Designing a minibinder against PxpB

A binder for PxpB, subunit B of a Lactobacillales 5-oxoprolinase, faces a mixed surface of strands and loops. Aromatic and aliphatic side chains lie among acidic and basic ones, so covering the nonpolar patches risks stripping water from a charge without supplying a partner.

The target sequence is: MDYLEIKQYTEDSLTLLFGDVISPDINKKIVNLRKYIDSLKINGITEMIISYTRLVIYFDPLTLNQNILIEILEQINLETIDNEEFPYRVVEIPVCYGGDFGPDLWRFEEKDLTVDDVIKRHTDNEYLVYMLGFMPGFVYLGGLDPEIAMDRLETPRTHIAAGSVGIAGQQTGVYPYDSPGGWNLIGRTPIQLYDTRRGEDTILYNAGDRIKFYSISNEEFNEIQKQVETGTYQVSVILKGVND

The starting binder, a helical protein of 93 residues, is: RRRRRRGGDDEDRERFDRRADKLLRLRRKYSKTDDDEEQLRYLREMLQLLLQIKEENNKGGDNDDLFDIFINFIDFMIRMLEKELRDDDDDDR

A model of the two together, with the target as the first chain:
């Protein structure tokens, strides 16, 4: 089907290339394909990593012959995989919009959008989590409403607070820690995306998860921030993908 | 007769893919070890490689912010691990 290009850069890996530009459709195919291959329980596969528009399959060449693996991969029907409903998580992220947390929300008035319109459109969608594979904890969120797309700032800020939520082009996302950047800041979350106190869940979400933002007050922000600082905050996770 | 030479785009794509593969291998090594000093070494190698990629892409790409975010995140992880290593040494007194 659409594994027209399988590359091998090392003797213990195969790279499946799905194109040069990431899209929600390509990400869905890659995530679903990884889940399907996991379900096959192929002896010798050691890891599968989603990297941009690619799926990288690592294997032990002493256990699994690459030609056999390629034959298995070429027999997979991607149209069937693309239509199949796999369970997924929706991670709900509280965001305090506007004010000092969202200093760039005013820019959307130039597009005839009110602050409430932007917040509604930003919170109405579930966003797909892309993982770039080589950057633990960094995520790219797809599915932004095109009506609230906004070019990045011409002059980036030298300091953006951790938890800041922004829009740049067709992207939205959360800054995981203090950094410079050029995204239009619309709000801030009190939760920590990277927290070593969570052990194996140090990074809040994974490829294939979806994120849904919801609006909170300043008072709620402060309450959640205290819970996060003490390690008592429980992130809301909803399971979907069977009986929507 | 005369063959068309492949363009610079193929060489740029190949170079990026090789570096992306090296980053993935460092990430895998980082994820597979419990030794804090090995983890620190792998993170530092990842940072150095990201800085090299950023310098080569400094010809004006839409992804400049993404590389800065990656670099800053890896640096943050390094600082956190260095702090944990210092705290463990103090507890041994």
């Amino acid at each position: 089907m659409d594994y027209l290009e399988i590359k091998q850069y090392t003797e213990d890996s195969l790279t499946l290339l799905f194109g040069d530009v990431i899209s929600p459709d390509i990400n869905k195919k890659i995530v679903n394909l990884r889940k399907y291959i996991d379900s096959l329980k192929i002896n010798g596969i050691t890891e599968m990593i989603i990297s941009y528009t690619r799926l990288v399959i690592y294997f032990d060449p002493l256990t699994l012959n690459q030609n056999i693996l390629i034959e298995i991969l070429e027999q997979i029907n991607l149209e069937t995989i693309d239509n199949e409903e796999f369970p997924y998580r929706v991670v709900e992220i509280p965001v305090c919009y506007g004010g000092d947390f969202g200093p760039d929300l005013w820019r959307f008035e130039e597009k005839d959008l009110t602050v409430d319109d932007v917040i509604k459109r930003h919170t109405d969608n579930e966003y797909l989590v892309y993982m770039l594979g080589f950057m633990p904890g960094f995520v790219y969120l797809g599915g932004l409403d095109p009506e609230i797309a906004m070019d990045r700032l011409e002059t980036p800020r030298t300091h953006i607070a951790a938890g800041s939520v922004g829009i740049a082009g067709q992207q939205t996302g959360v800054y995981p820690y203090d950094s410079p950047g050029g995204w239009n800041l619309i709000g801030r979350t009190p939760i920590q995306l990277y927290d070593t106190r969570r052990g194996e869940d140090t990074i809040l979400y994974n490829a294939g998860d979806r994120i849904k933002f919801y609006s909170i007050s300043n008072e709620e922000f402060n309450e959640i921030q205290k819970q996060v600082e003490t390690g008592t905050y429980q992130v809301s996770v909803i399971l979907k993908g069977v009986n929507d | 007769r005369r063959r068309r030479r492949r363009g610079g785009d193929d060489e740029d794509r190949e170079r990026f893919d090789r570096r992306a593969d090296k980053l993935l291998r460092l990430r895998r090594k980082y994820s597979k070890t419990d030794d804090d000093e090995e983890q620190l070494r792998y993170l530092r190698e990842m940072l150095q490689l990201l800085l090299q990629i950023k310098e080569e892409n400094n010809k004006g790409g839409d992804n400049d912010d993404l590389f800065d975010i990656f670099i800053n995140f890896i640096d943050f992880m390094i600082r956190m691990l260095e702090k944990e290593l210092r705290d463990d040494d103090d507890d041994d007194r």

All structures are computed, and each outcome rests on predicted interface scores rather than measured affinity. Every step mutates the baseline, meaning the best binder so far.

Step 1. With G61K/F76Y, both in helix 3, the modelled interface improves, and the variant becomes the baseline. Position 61 has no steady target contact before or after, while Y76 gives up the packing that F76 made against target Y177. The contacts do not explain the gain.

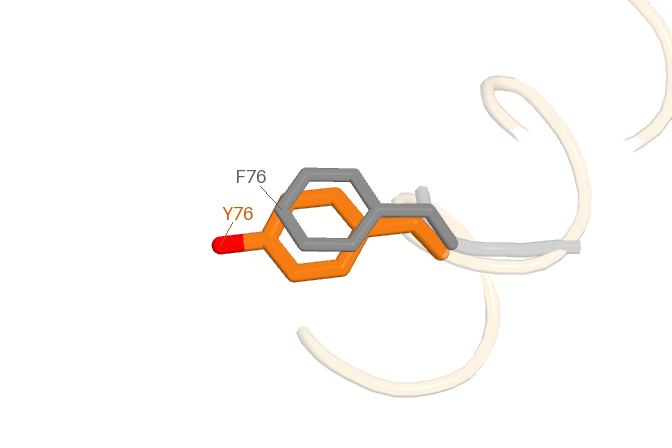
F76Y, with no target residue near enough to draw; in all close-ups the old side chain is gray, the new one orange and target residues blue. Dashes in these pictures mark polar contacts in a single prediction; the text follows the consensus of the predictions, so the two can differ.

Step 2. E14Q/D65W/F70Y is inferior by the score and is discarded. The variant cannot be placed reliably on the target. In the baseline, E14 lies against target Y9, D65 pairs with target R152, and F70 rests on target F134, M135, P136 and F138. Removing a salt bridge or bringing a hydroxyl into that nonpolar patch could each be costly.

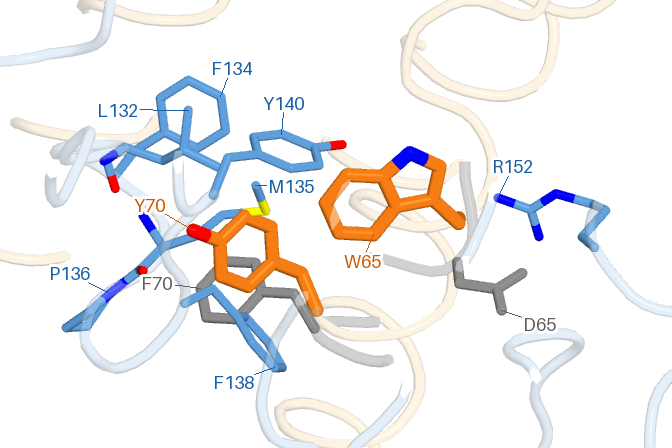
F70Y and D65W laid onto the earlier pose, near target F134, M135, F138 and R152.

Step 3. D62Q/N63L/I69D raises predicted affinity and is carried forward. Like the isoleucine before it, D69 touches target F138, but it adds hydrogen bonds to target Y140 and W183 and a salt bridge to target R152. Two donors and a positive charge plausibly suit a carboxylate. Positions 62 and 63, previously unengaged, may also contribute: Q62 grazes target I22, and L63 meets target Y52.

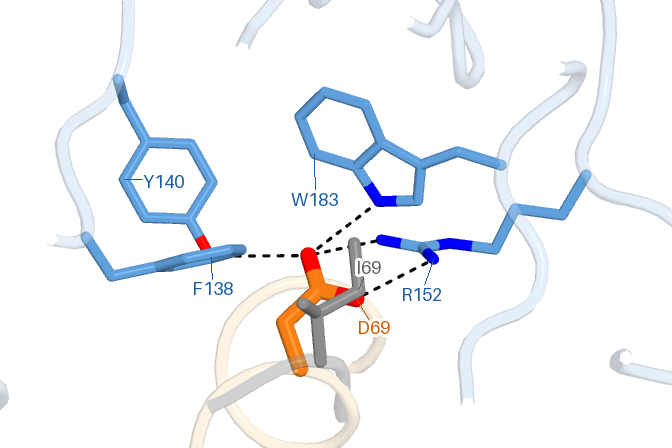
I69D among target F138, Y140, R152 and W183.

Step 4. The modelled interface improves with D10E/D21L/N72Y, which is retained. In helix 1, the longer E10 reaches target K7 to form a salt bridge, and L21 trades a hydrogen bond to target Y58 for packing against target Y9 and V56, a ring and a branched chain well matched to leucine. In helix 3, position 72 moves from target P180 to P156. Their separate contributions are unresolved.

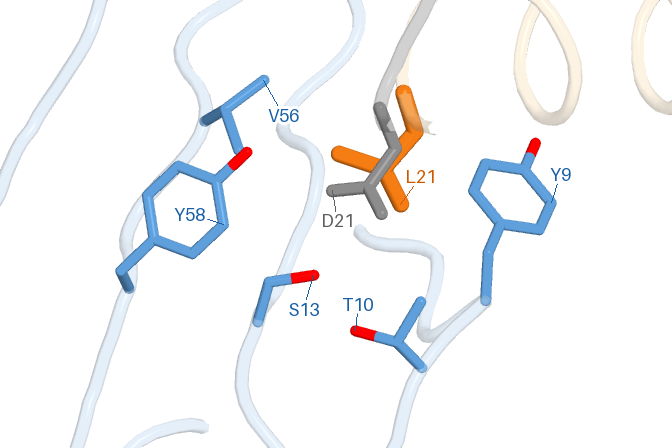
D21L beside target Y9, V56 and Y58.

Step 5. R18A/D65L lowers predicted affinity sharply, so the baseline stands. Alanine loses both the packing of R18 against target Y9 and its hydrogen bond to that residue's backbone. L65 only brushes target R152, where D65 made a salt bridge and a backbone hydrogen bond. Either loss of polar pairing could account for the decline.

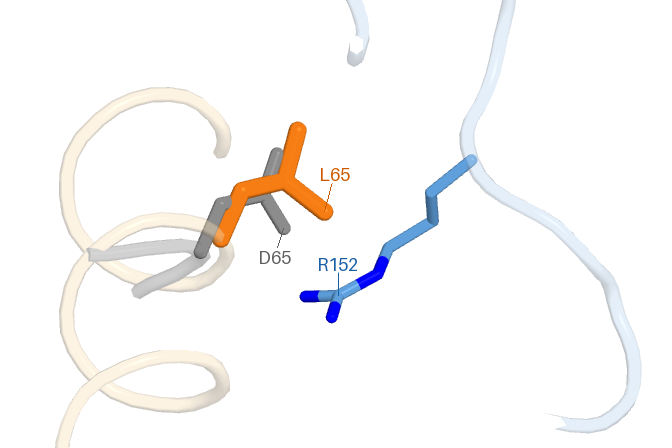
D65L next to target R152.

Step 6. A20L/G60N/F73G/I74V is superior by the score, and all four mutations are adopted. L20 reaches target S51, which alanine did not, and loop residue N60 lightly contacts target D20 and Y52. G73 surrenders most of the phenylalanine's contact with target M135 and S179, while V74 settles against target F134. Smaller side chains may let helix 3 seat better, although the added bulk in helix 1 is another possible cause.

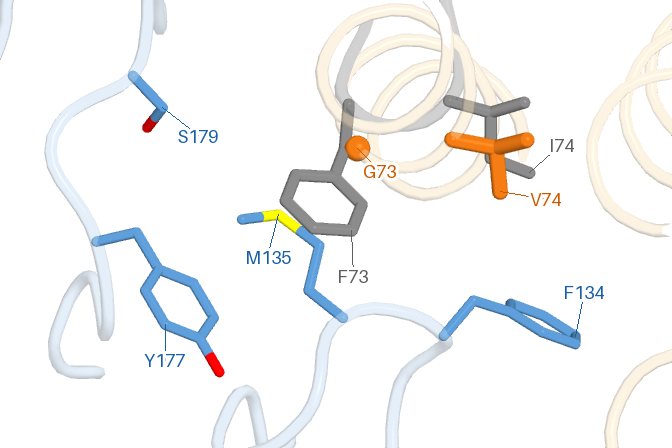
F73G and I74V near target F134, M135 and S179.

Step 7. Under F16R/D17R/R18E, the modelled interface deteriorates severely, and the variant is rejected. R16 loses the aromatic packing on target Y52, and E18 retains little contact with target Y9. D17 had bonded to target Y9 and R54; R17 instead pairs with target E5 and D20, but approaches the like charge of target K7. The new salt bridges apparently fail to repay the disruption along helix 1.

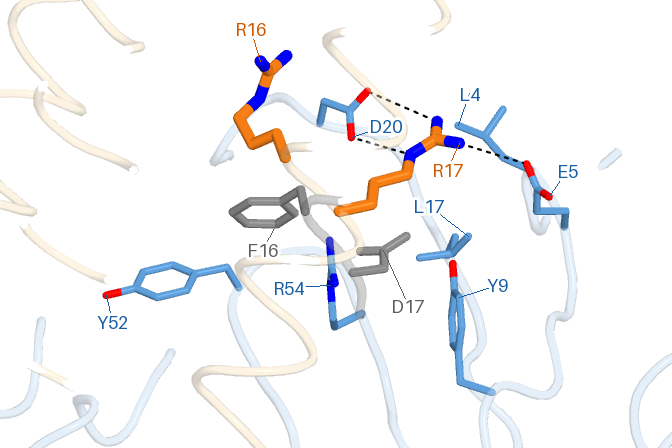
D17R and F16R near target E5, Y9, D20, Y52 and R54.

Step 8. R4L/E14D leaves predicted affinity essentially unchanged and is not retained. Loop position 4 stays clear of the target. D14 keeps the packing on target Y9 and adds a hydrogen bond to it and a salt bridge to target K7. However, binder D17 loses its own hydrogen bond to that tyrosine, so the changes may offset each other.

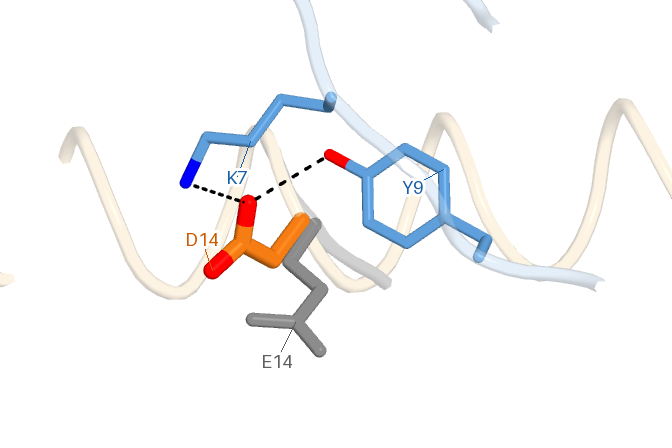
E14D beside target K7 and Y9.

Step 9. Predicted affinity is lower for R27M/Q62N/L66K/V74R, which is set aside. M27 packs against target I49 and F134 but cannot replace the arginine's hydrogen bonds to the backbone of target L132 and G133. N62 and R74 lose their predecessors' contacts, and K66 leaves target M131 and Y140 for D20 and Y52. The binder shifts, and its D69 separates from target R152, making blame hard to assign.

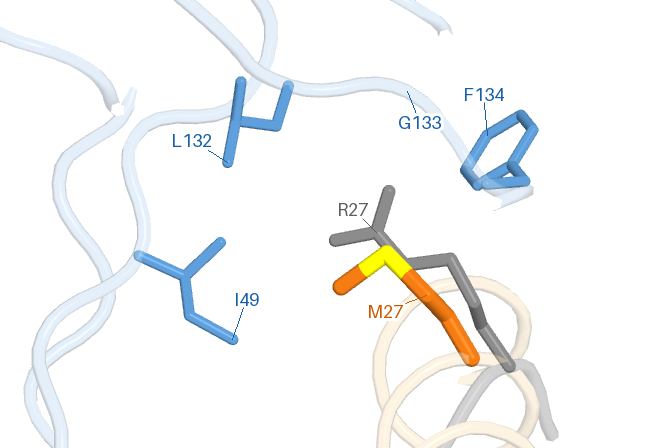
R27M near target I49, L132, G133 and F134.

Step 10. L23F/Q62R/L66E is far inferior by the score and is dropped. F23 contacts target F134 as leucine did. R62 loses the glutamine's packing on target V21 and I22 and its hydrogen bond to the latter's backbone. E66 keeps target Y140 but loses M131. Together with step 9, this suggests that position 66 prefers a nonpolar residue, though both variants also replace Q62.

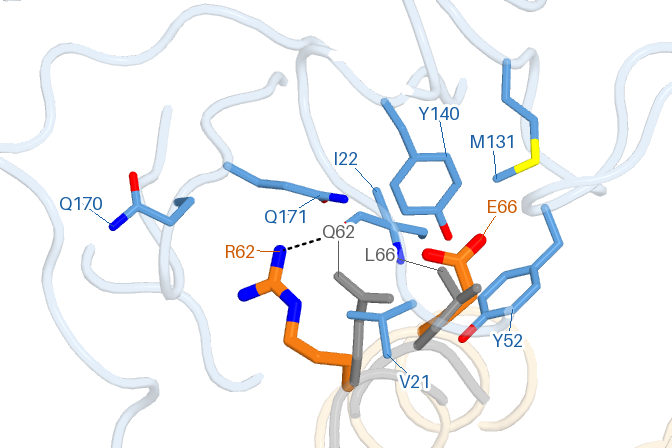
L66E and Q62R near target V21, I22, M131 and Y140.

Step 11. With N58S/D65N/M77F, the modelled interface holds level and the baseline is kept. Loop position 58 remains unengaged. D65 has only marginal contact with target R152 in this baseline, and N65 hydrogen-bonds to that residue's backbone. F77 adds target Y177 to the methionine's partners, M135 and P136, but binder V74 loses target F134, perhaps cancelling the benefit.

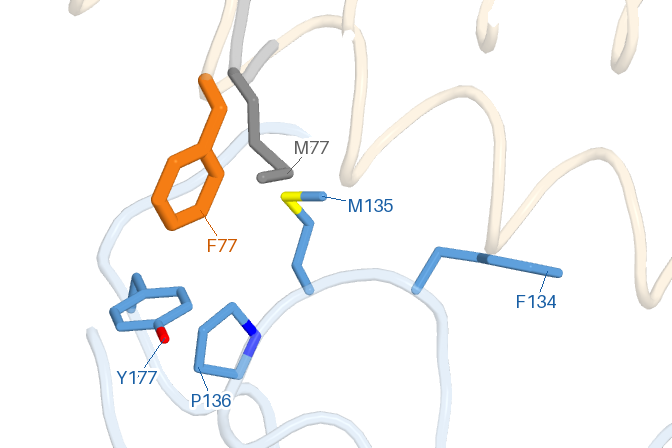
M77F near target M135, P136 and Y177.

Step 12. D65N/D68T/M77F ties with the baseline by the score and does not replace it. N65 merely skims target R152, against which the previously free position 68 now packs. F77 again reaches target Y177, this time without P136. The charge at position 65 appears dispensable in this background.

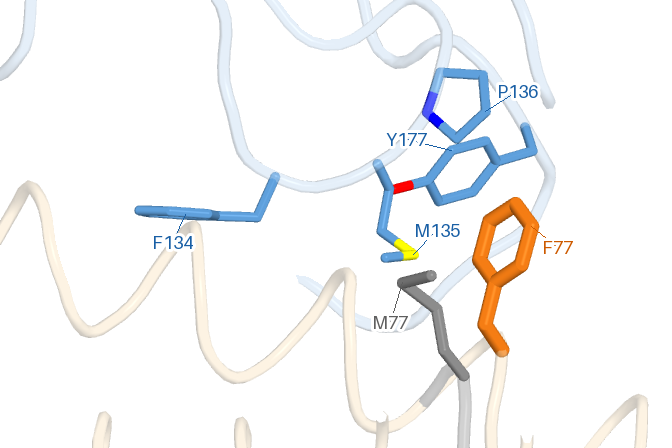
M77F with target F134, M135, P136 and Y177.

Step 13. Predicted affinity is about the same for L23I/M77F/D91R, so nothing is carried forward. I23 preserves the contact with target F134, and position 91 stays away from the interface. As in both preceding steps, F77 gains target Y177 while binder V74 loses target F134, suggesting that the ring redistributes packing without strengthening it.

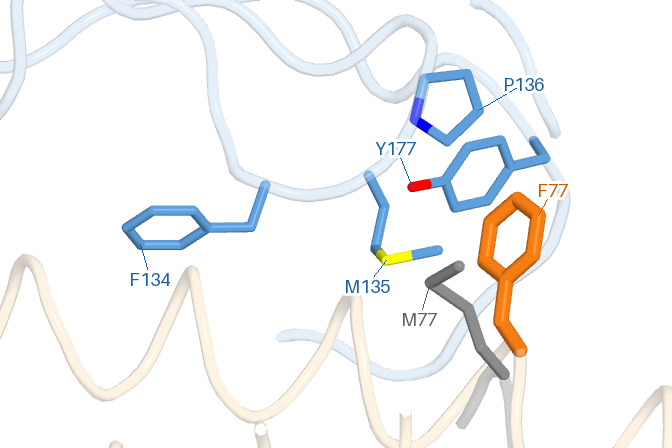
M77F beside target F134, M135, P136 and Y177.

Step 14. D17L/D65L/M77Y brings a steep fall in predicted affinity and is rejected. No dependable binding geometry emerges. Leucine cannot make the hydrogen bond and salt bridge that D17 offers target Y9 and R54, a plausible cause consistent with step 7. However, D65L also featured in the decline at step 5, and Y77 adds a hydroxyl where methionine met target M135 and P136.

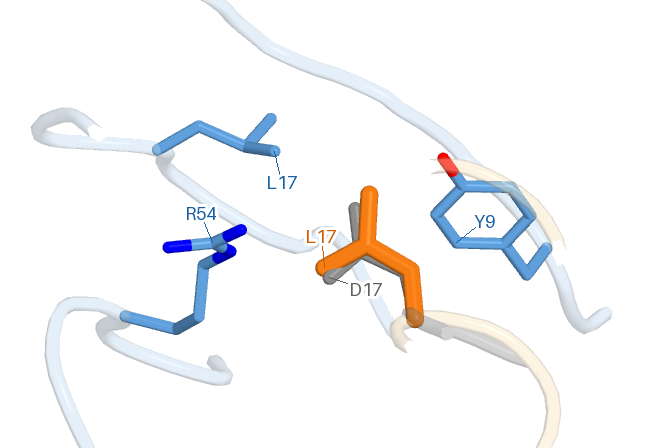
D17L with target Y9, L17 and R54.

Step 15. The modelled interface deteriorates greatly with R13L/F16Y/L24E, leaving the baseline in place. L13 still touches target L17 but forfeits the salt bridge to target E5, and Y16 loses hold of target Y52. E24 loses target S51 and places a carboxylate against the nonpolar target I49, probably at a desolvation cost. Any of the three may contribute.

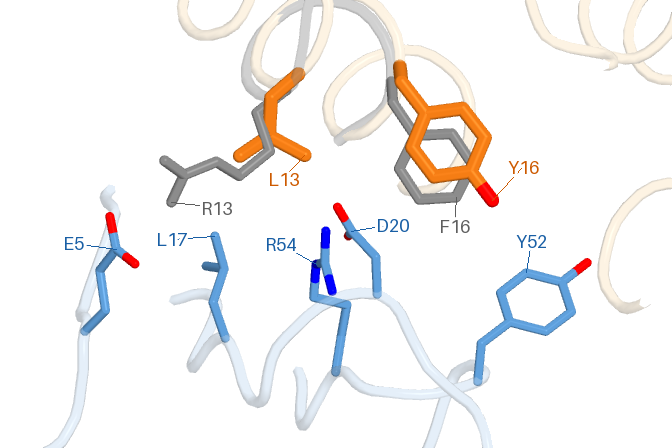
R13L and F16Y near target E5, L17 and Y52.

Step 16. For E14M/R27V/L63K/Y72F, predicted affinity is much lower, and the variant is discarded. V27 retains target F134 but lacks the arginine's backbone hydrogen bonds. M14 scarcely reaches target Y9, K63 leaves target Y52, and F72 slips from target P156. The binder shifts, as it did when R27 was replaced in step 9, hinting that this arginine helps fix its position.

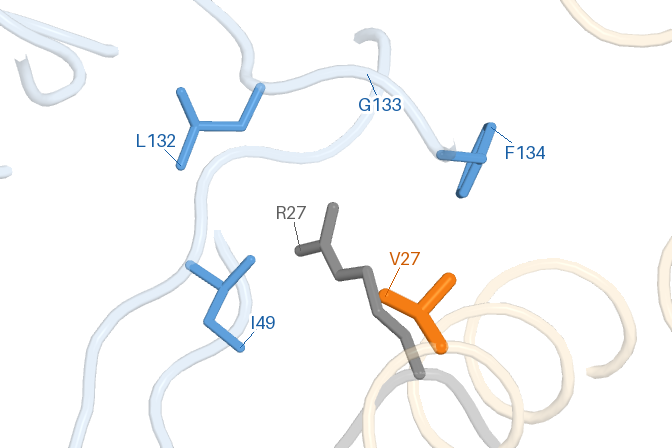
R27V near target L132, G133 and F134.

The best design is that of step 6, which combines the mutations of steps 1, 3, 4 and 6. It is far superior to the start by the score, and its interface is predicted with confidence.

Its sequence is: RRRRRRGGDEEDRERFDRRLLKLLRLRRKYSKTDDDEEQLRYLREMLQLLLQIKEENNKNKQLDDLFDDFIYGVDYMIRMLEKELRDDDDDDR

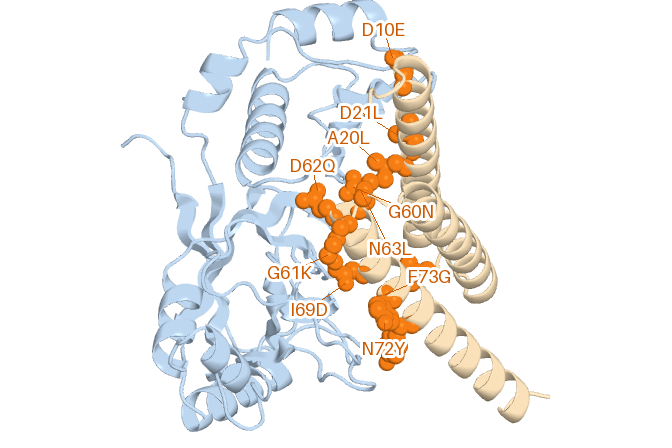
The final complex, with the target pale blue, the binder pale orange and side chains that differ from the start as orange spheres.

The predictions favor an interface carried by helices 1 and 3, although the grouped mutations make individual preferences tentative. Helix 1 needs placed charges: an acid at 10 for target K7, arginine at 13 for target E5, aspartate at 17 for target Y9 and R54, and arginines at 18 and 27 for the target backbone. Binder R28 also pairs with target E47. Between these, the models favor phenylalanine at 16 against target Y52 and leucines at 20, 21 and 24 over the target's strands.

On helix 3, they favor glutamine at 62 for the backbone of target I22, leucine at 63 for target Y52, and aspartate at 69 for target R152. Binder L66, F70, V74 and M77 provide nonpolar cover for target M131, F134, M135, P136 and Y140, while binder Y72 and Y76 rest on target P156 and P180. Position 73 needs no large side chain, and phenylalanine at 77 offers no evident gain. The changes to avoid are charges at positions 24, 63, 66 and 74, bulky hydrophobic residues at 65, and substitutions that remove the polar contacts of D17, R18, R27 or Q62.